Tuning a minibinder to the exposed strand of an archaeal endonuclease domain

A tyrosine, flanked by two other aromatic residues on an exposed strand, marked the middle of this site. The target was a tRNA intron endonuclease catalytic domain-containing protein from Sulfolobaceae, and the binder had 63 residues. All structures and outcomes were computed, and none was checked by experiment.

Target sequence: MAENNDIDKFIVINDLKQRGKKGRISGKYIYLESGNRKYIIKTINENNKVNIREIEDFVSFSSKIDKESVIAIVDKYGDVSYYFLSEIKLNKKGE

Starting binder: GIEDLELTFRPVEPKKGEPPTPEVKIVDFPDPDGYTVRVDQTPPANPDDSFIFSDLRITVTEN

Modelled complex:
Amino acid sequence: MAENNDIDKFIVINDLKQRGKKGRISGKYIYLESGNRKYIIKTINENNKVNIREIEDFVSFSSKIDKESVIAIVDKYGDVSYYFLSEIKLNKKGE
Amino acid sequence: GIEDLELTFRPVEPKKGEPPTPEVKIVDFPDPDGYTVRVDQTPPANPDDSFIFSDLRITVTEN
């Protein structure tokens, strides 16, 4: 099973192509323009751990470049599901 | 700290005989007793985004 982030990005690119969409890999993320929307996509394999810092960095970066932040989850079968990630909130109560 | 937590994102498998529903659940893996992770899923705000299943809001609370 491919656990390499580059392989997961390829899986997502192919899944987007099957949906009639052309994504472009650039560095950490996939960029997609579809309709009048501009998306930035973070690929996550369901078997990989992701630091909260990486998620915060992604949401912050997507906001700075005015693109819709999307998480693409590659499951154990190689299928891809897509989710907007509109907010991550950290509550440090109890300190 | 809280920003060093690692999360695993897993789509929920459909029950046998039911259509697939790509719900997501998050599994916190090094320190489950010190934190609570909540994921709220709502329909996407933009109707043009039919390939997007839901809009996620993630809350991580230090217990």

That tyrosine was Y83. The binder's last strand paired with the target strand carrying it, while the binder's first residues ran along target V50 to R53. Each step made one or two swaps in the parent, the best design up to then. Below, swapped positions belong to the binder, and names such as Y83 belong to the target unless marked otherwise.

The first step changed F to Y at position 51 and E to Y at position 62. The phenylalanine had sat in a pocket of L16, K21, L32, Y39 and Y82, and the glutamate had paired its backbone with N91 and touched K92. Predicted binding was essentially unchanged, and the parent stayed. The tyrosine at 51 left the pocket for R19, while that at 62 added contacts with L90 and K93, so a loss and a gain may have cancelled.

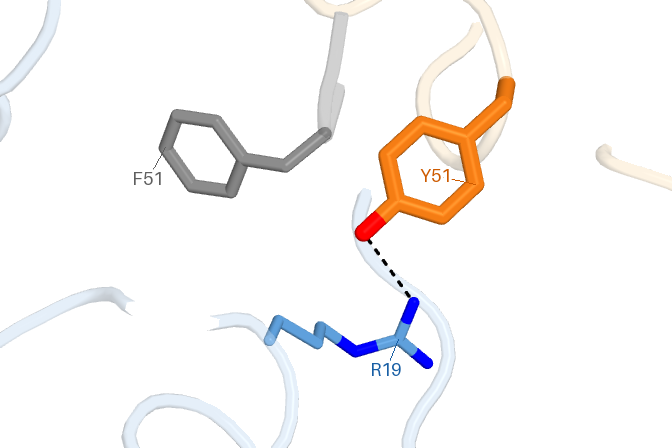
F to Y at position 51 near target R19, with the old side chain gray, the new one orange and target residues blue. Each close-up shows one of several predicted models, with close polar atoms joined by dashes; the discussion ignores those that don't recur across predictions.

Step 2 changed I to R at position 58, where the isoleucine lay against L85 and I88 and paired its backbone with E87 and K89. The variant was predicted to bind far worse and was dropped. It could not be placed reliably on the target, probably because a long, charged side chain suited this hydrophobic patch poorly.

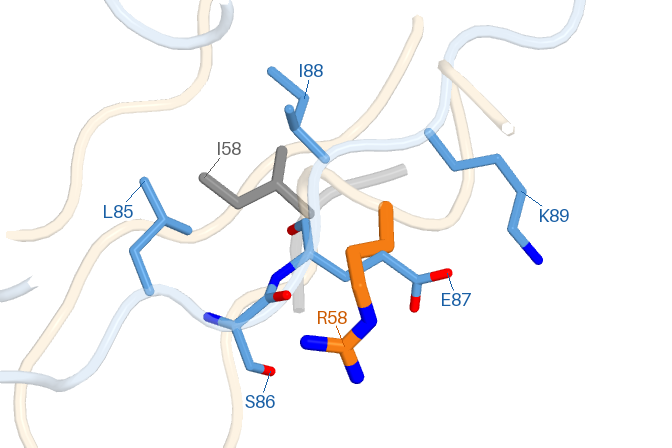
I to R at position 58, overlaid on the earlier pose beside target L85 to K89.

Step 3 combined I to R at position 58 with F to K at position 53, whose ring had rested on Y83 while its backbone bonded to Y82. The pair was predicted to be very harmful and was discarded. Again no dependable pose emerged. Arginine alone had done as much, so the lysine could not be judged.

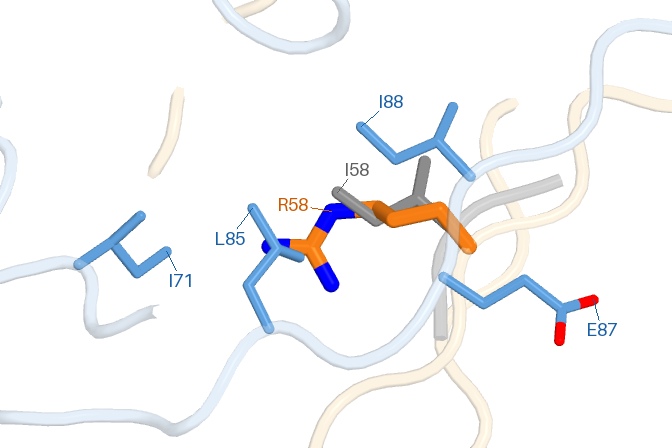
I to R at position 58, with target I71, L85, E87 and I88.

Step 4 changed P to R at position 14 and P to V at position 22. The first proline had no lasting target contact, and the second made a backbone hydrogen bond to Y83. Predicted binding was improved, and this design became the parent. The valine settled against I73 and Y83, taking over from binder V24, while the arginine found no steady partner. A branched hydrophobic side chain plausibly suited that surface, though neither swap was tested alone.

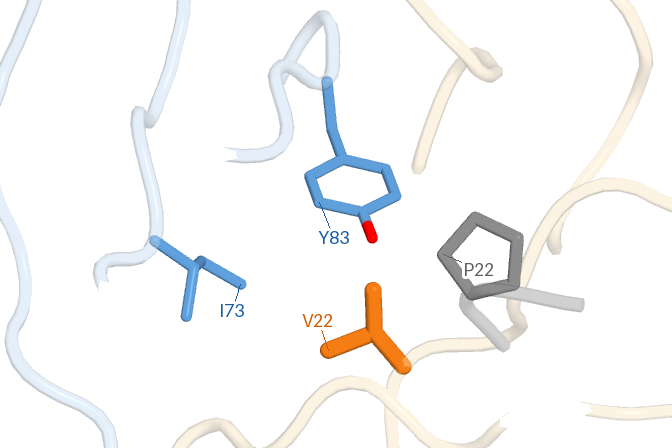
P to V at position 22 by target I73 and Y83, with the old binder overlaid on the new pose.

Step 5 changed P to N at position 11, which had touched I73, and D to M at position 55, which had lain on F84 and hydrogen-bonded to S86. The swaps were predicted to be harmless but were not kept. The asparagine formed hydrogen bonds with E46, S81 and Y83, while the methionine lost the bond to S86, and binder F9 slipped off I73. The new polar bonds may merely have offset those losses.

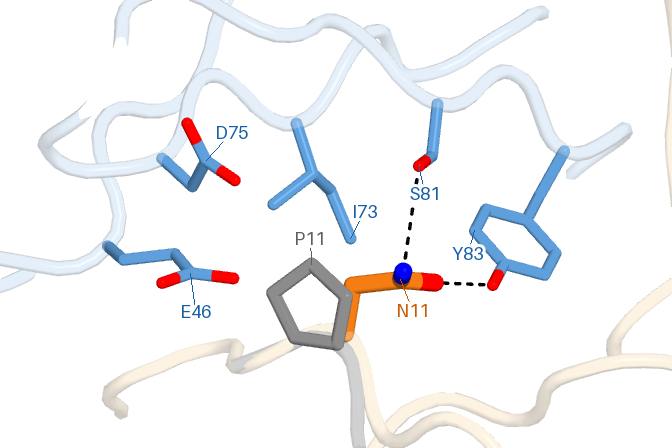
P to N at position 11, among target E46, I73, S81 and Y83.

In step 6, F to H at position 53 replaced a ring lying on S81 and Y83, and D to E at position 55 lengthened the acid bonded to S86. The variant scored about level with the parent, which remained. Both new residues preserved the old contacts, and the histidine added a hydrogen bond to the Y82 backbone, with no evident benefit.

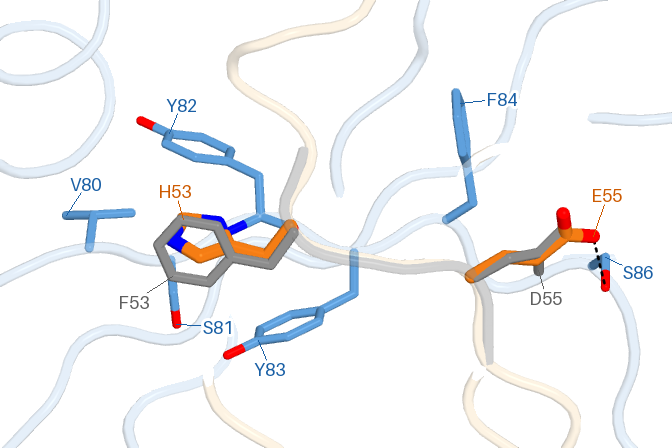
F to H at position 53 and D to E at position 55, along target V80 to F84 and S86.

Step 7 changed S to A at position 54, whose only contact had been backbone pairing with F84. This was predicted to be neutral and was not adopted. The alanine kept the pairing and touched Y83, suggesting that the serine hydroxyl was dispensable.

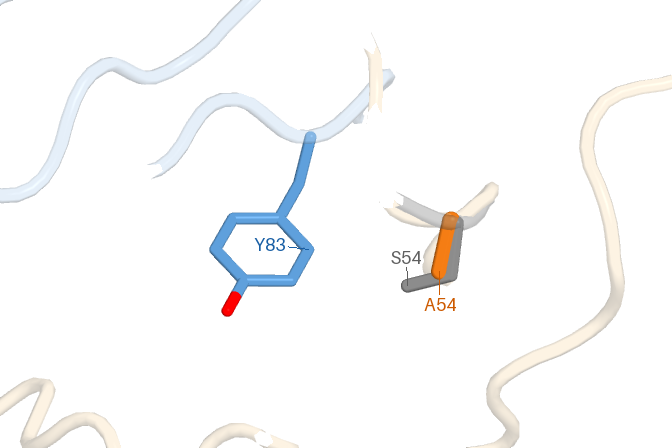
S to A at position 54, beside target Y83.

Step 8 changed F to W at position 51, in the pocket between L16 and Y82, and D to N at position 55, over F84 and S86. The design was predicted to bind better and became the parent. The tryptophan touched the same pocket residues, and the asparagine kept the bond to S86. The larger ring may have filled the pocket more fully, but removal of the charge at 55 could also have contributed.

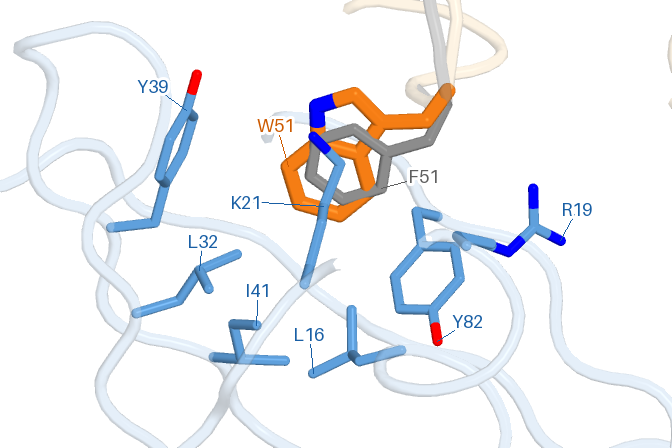
F to W at position 51, among target L16, K21, L32, Y39 and Y82.

Step 9 changed L to Q at position 5, which had touched target I52 and paired with its backbone, and W to N at position 51, in the pocket. The variant was inferior by the score and was set aside. The glutamine kept only the backbone bond, the asparagine made no steady contact, and binder D49 lost its salt bridge to R37. Lost hydrophobic packing at either position was a likely cause, although tyrosine had left the same pocket in step 1 without a net cost.

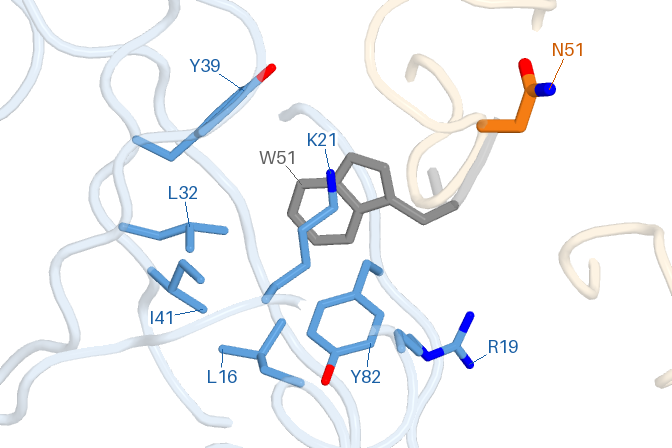
W to N at position 51, with target L16, K21, L32, Y39 and Y82.

Step 10 changed L to V at position 7, which lay on target I52, and F to M at position 9, which reached I44, V50, I55, I71 and I73. Predicted binding barely moved, so the parent stood. The valine held the leucine's contacts, but the methionine reached only I44 and V50. Slimmer side chains that were still hydrophobic apparently sufficed.

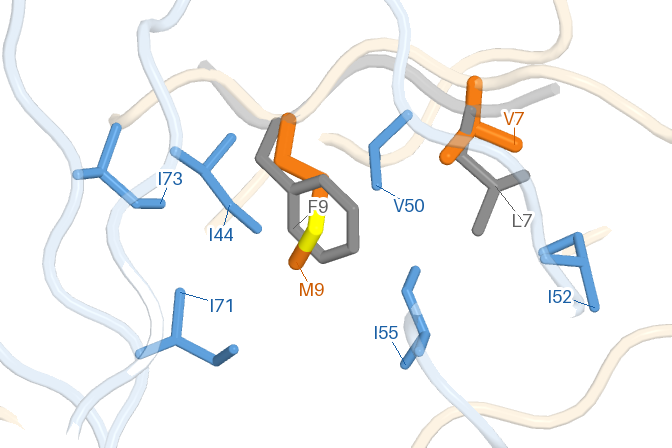
L to V at position 7 and F to M at position 9, facing target I44, V50, I52, I55, I71 and I73.

Step 11 changed E to K at position 3, where the glutamate touched R53 and L90 and formed a salt bridge with K92. The charge reversal was predicted to be harmless and was not retained. The lysine bridged to E56 instead and lost a backbone bond to R53. With both charges nearby on the target, either sign could evidently find a partner.

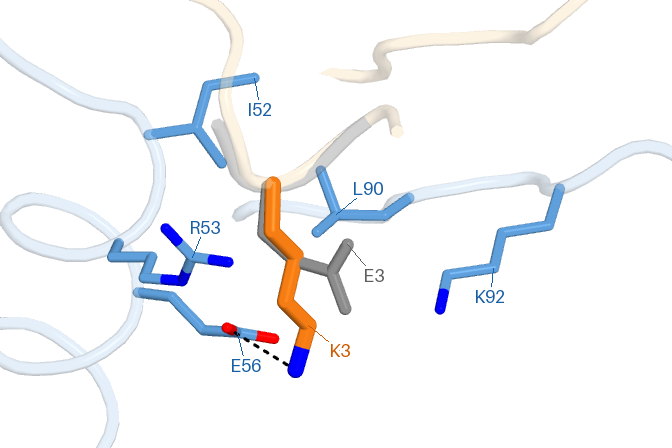
E to K at position 3, near target R53, E56, L90 and K92.

Step 12 changed L to Q at position 7, against target I52, and N to D at position 63, which only grazed K93. Together they were predicted to impair binding and were rejected. Their own contacts looked the same, but binder E6 and D28 lost salt bridges to K49, and binder F9 left V50. Since valine had been tolerated at 7, a polar amide in this greasy spot was the likelier culprit, though the aspartate was not ruled out.

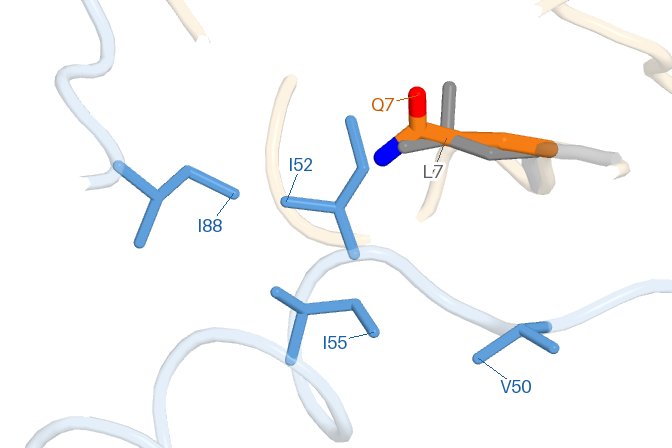
L to Q at position 7, among target V50, I52, I55 and I88.

Step 13 changed E to P at position 6, which had formed a salt bridge with K49. No real change in binding was predicted, and the parent was kept. The proline still touched K49, so that particular bridge seemed to be worth little.

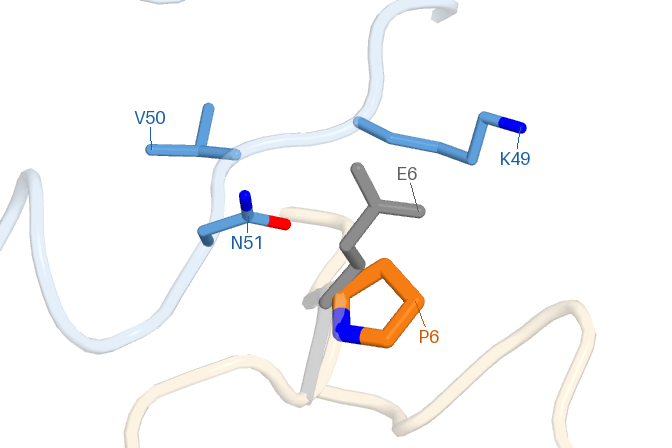
E to P at position 6, beside target K49, V50 and N51.

Step 14 changed I to H at position 2, which had rested on L90 and K92, and N to Y at position 55, over F84 and S86. The score was about the same, and neither swap was carried forward. The histidine made no lasting contact, and the tyrosine stayed on F84 without bonding to S86. Neither lost interaction appeared essential.

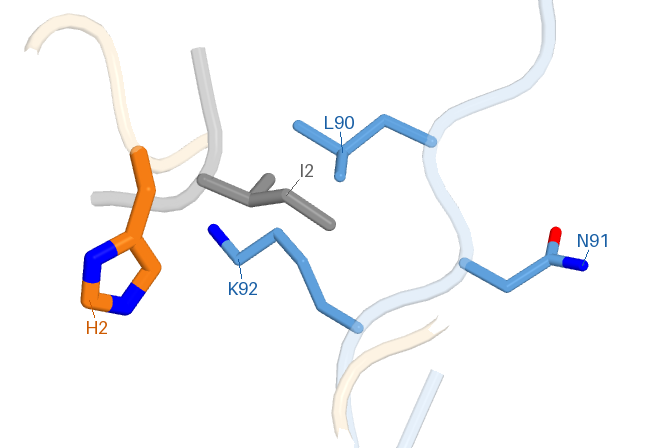
I to H at position 2, near target L90, N91 and K92.

Step 15 changed S to F at position 54, where the serine paired with F84 through its backbone. The swap was predicted to be helpful and gave a new parent. The ring lay against Y83, and the backbone of binder P20 gained a hydrogen bond to that tyrosine. Alanine had produced both contacts without a gain, so the broader surface of the ring was the probable advantage.

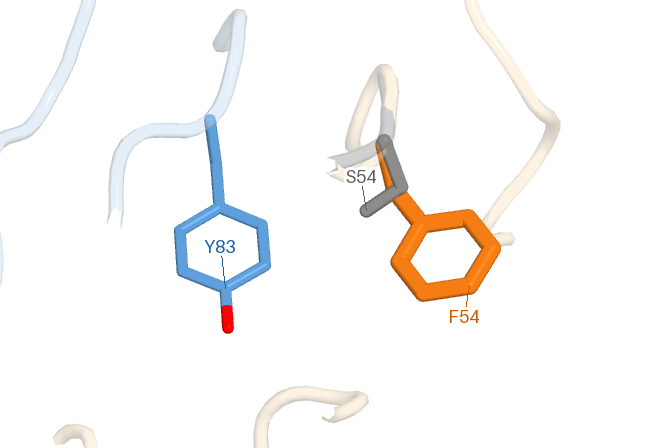
S to F at position 54, beside target Y83.

Step 16 changed F to M at position 53, on S81 and Y83, and E to P at position 62, which had hydrogen-bonded to the N91 and K93 backbones. Predicted binding was about unchanged, leaving the parent in place. The methionine still covered Y83, and the proline touched N91 to K93 without those bonds. Pairing at the very end of the strand seemed expendable.

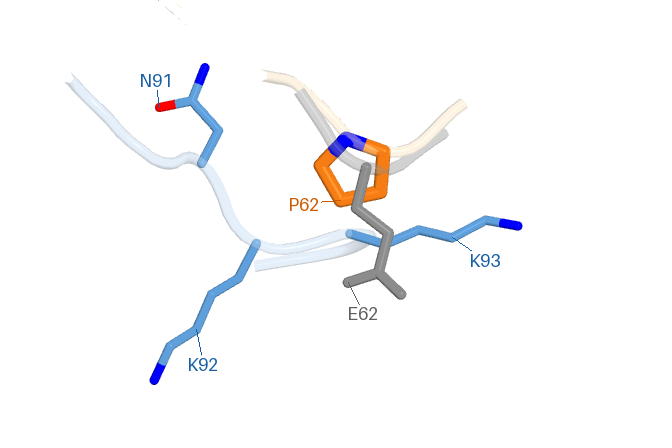
E to P at position 62, alongside target N91, K92 and K93.

Step 17 changed F to D at position 9, in the hydrophobic cluster around I44 and I71, and F to N at position 54, on Y83. The variant was predicted to bind much worse and was abandoned. The aspartate lost the whole cluster and lay near the like charge of E46, while the asparagine kept the contacts at 54. Small residues had been workable at 54, so the acid probably did most of the damage, though the swaps were not separated.

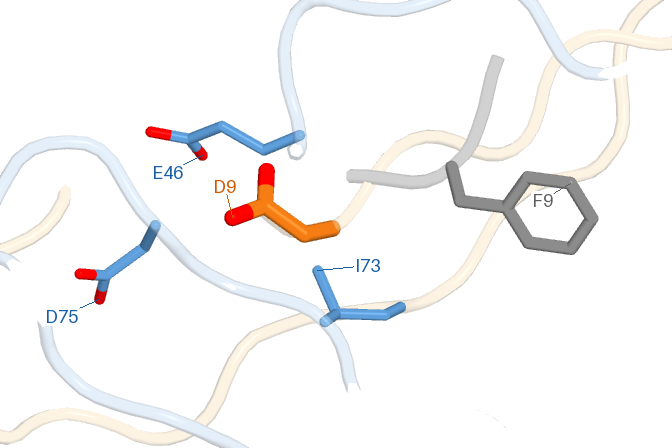
F to D at position 9 near target E46, I73 and D75, with the old binder overlaid on the new pose.

Step 18 changed F to Y at position 54, on Y83, and R to S at position 57, which had leaned on E87. The pair was predicted to be harmless and was not taken up. The tyrosine reproduced the phenylalanine's contacts, while the serine hardly reached the target. Either ring seemed to serve, and the arginine seemed to add little.

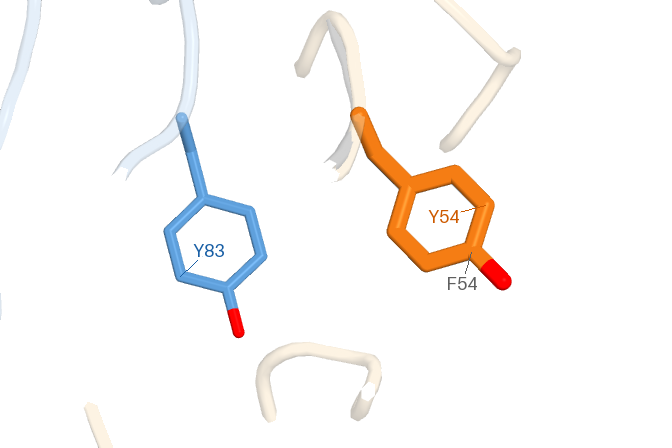
F to Y at position 54, beside target Y83.

Step 19 changed R to M at position 10, which only brushed E46. Predicted binding was effectively unchanged, and the parent remained. The methionine was just as peripheral, which probably explained the indifference.

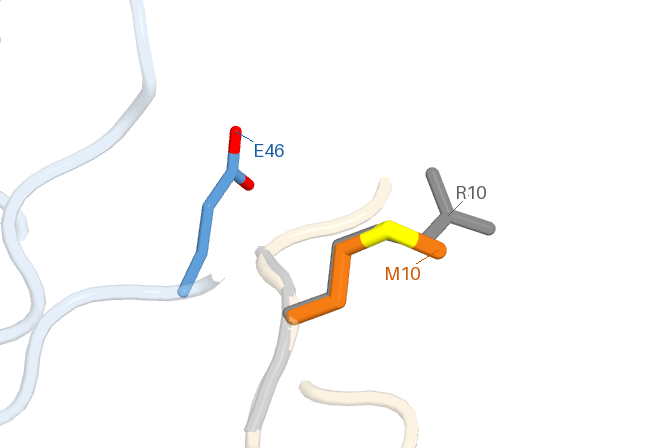
R to M at position 10, near target E46.

The best design was the one from step 15, carrying R at 14, V at 22, W at 51, F at 54 and N at 55. It was predicted to bind far better than the starting binder, with a confidently modelled interface.

Final binder: GIEDLELTFRPVERKKGEPPTVEVKIVDFPDPDGYTVRVDQTPPANPDDSWIFFNLRITVTEN

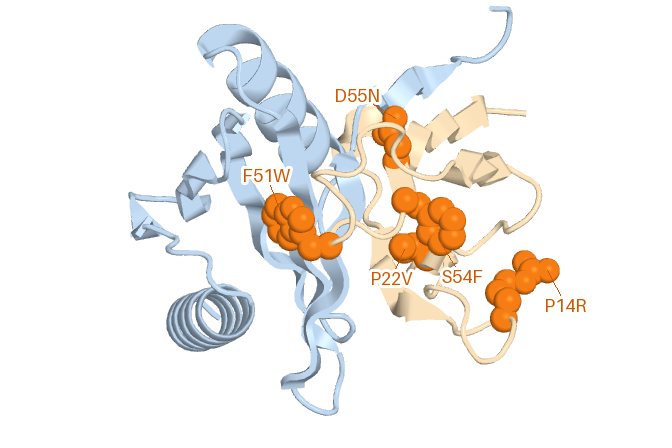
The final complex, with the target pale blue, the binder pale orange and the changed side chains as orange spheres.

The predictions favored a binder that paired its backbone with target Y82 to N91 and covered the hydrophobic surfaces alongside. They favored an aromatic ring at position 54 against Y83, the only gain traced to a single swap, and isoleucine at 58 against L85 and I88. Tryptophan at 51 in the pocket by Y82 and valine at 22 on I73 and Y83 each belonged to a favorable pair. Positions 7 and 9 appeared to need hydrophobic side chains, with some latitude in size, while 3, 6, 10, 55, 57 and 62 accepted quite different residues. Extra hydrogen bonds and exchanged salt bridges brought no clear predicted gain. The thing to avoid was charge or polarity in the hydrophobic contacts, most clearly arginine at 58 and probably aspartate at 9, glutamine at 7 and asparagine at 51.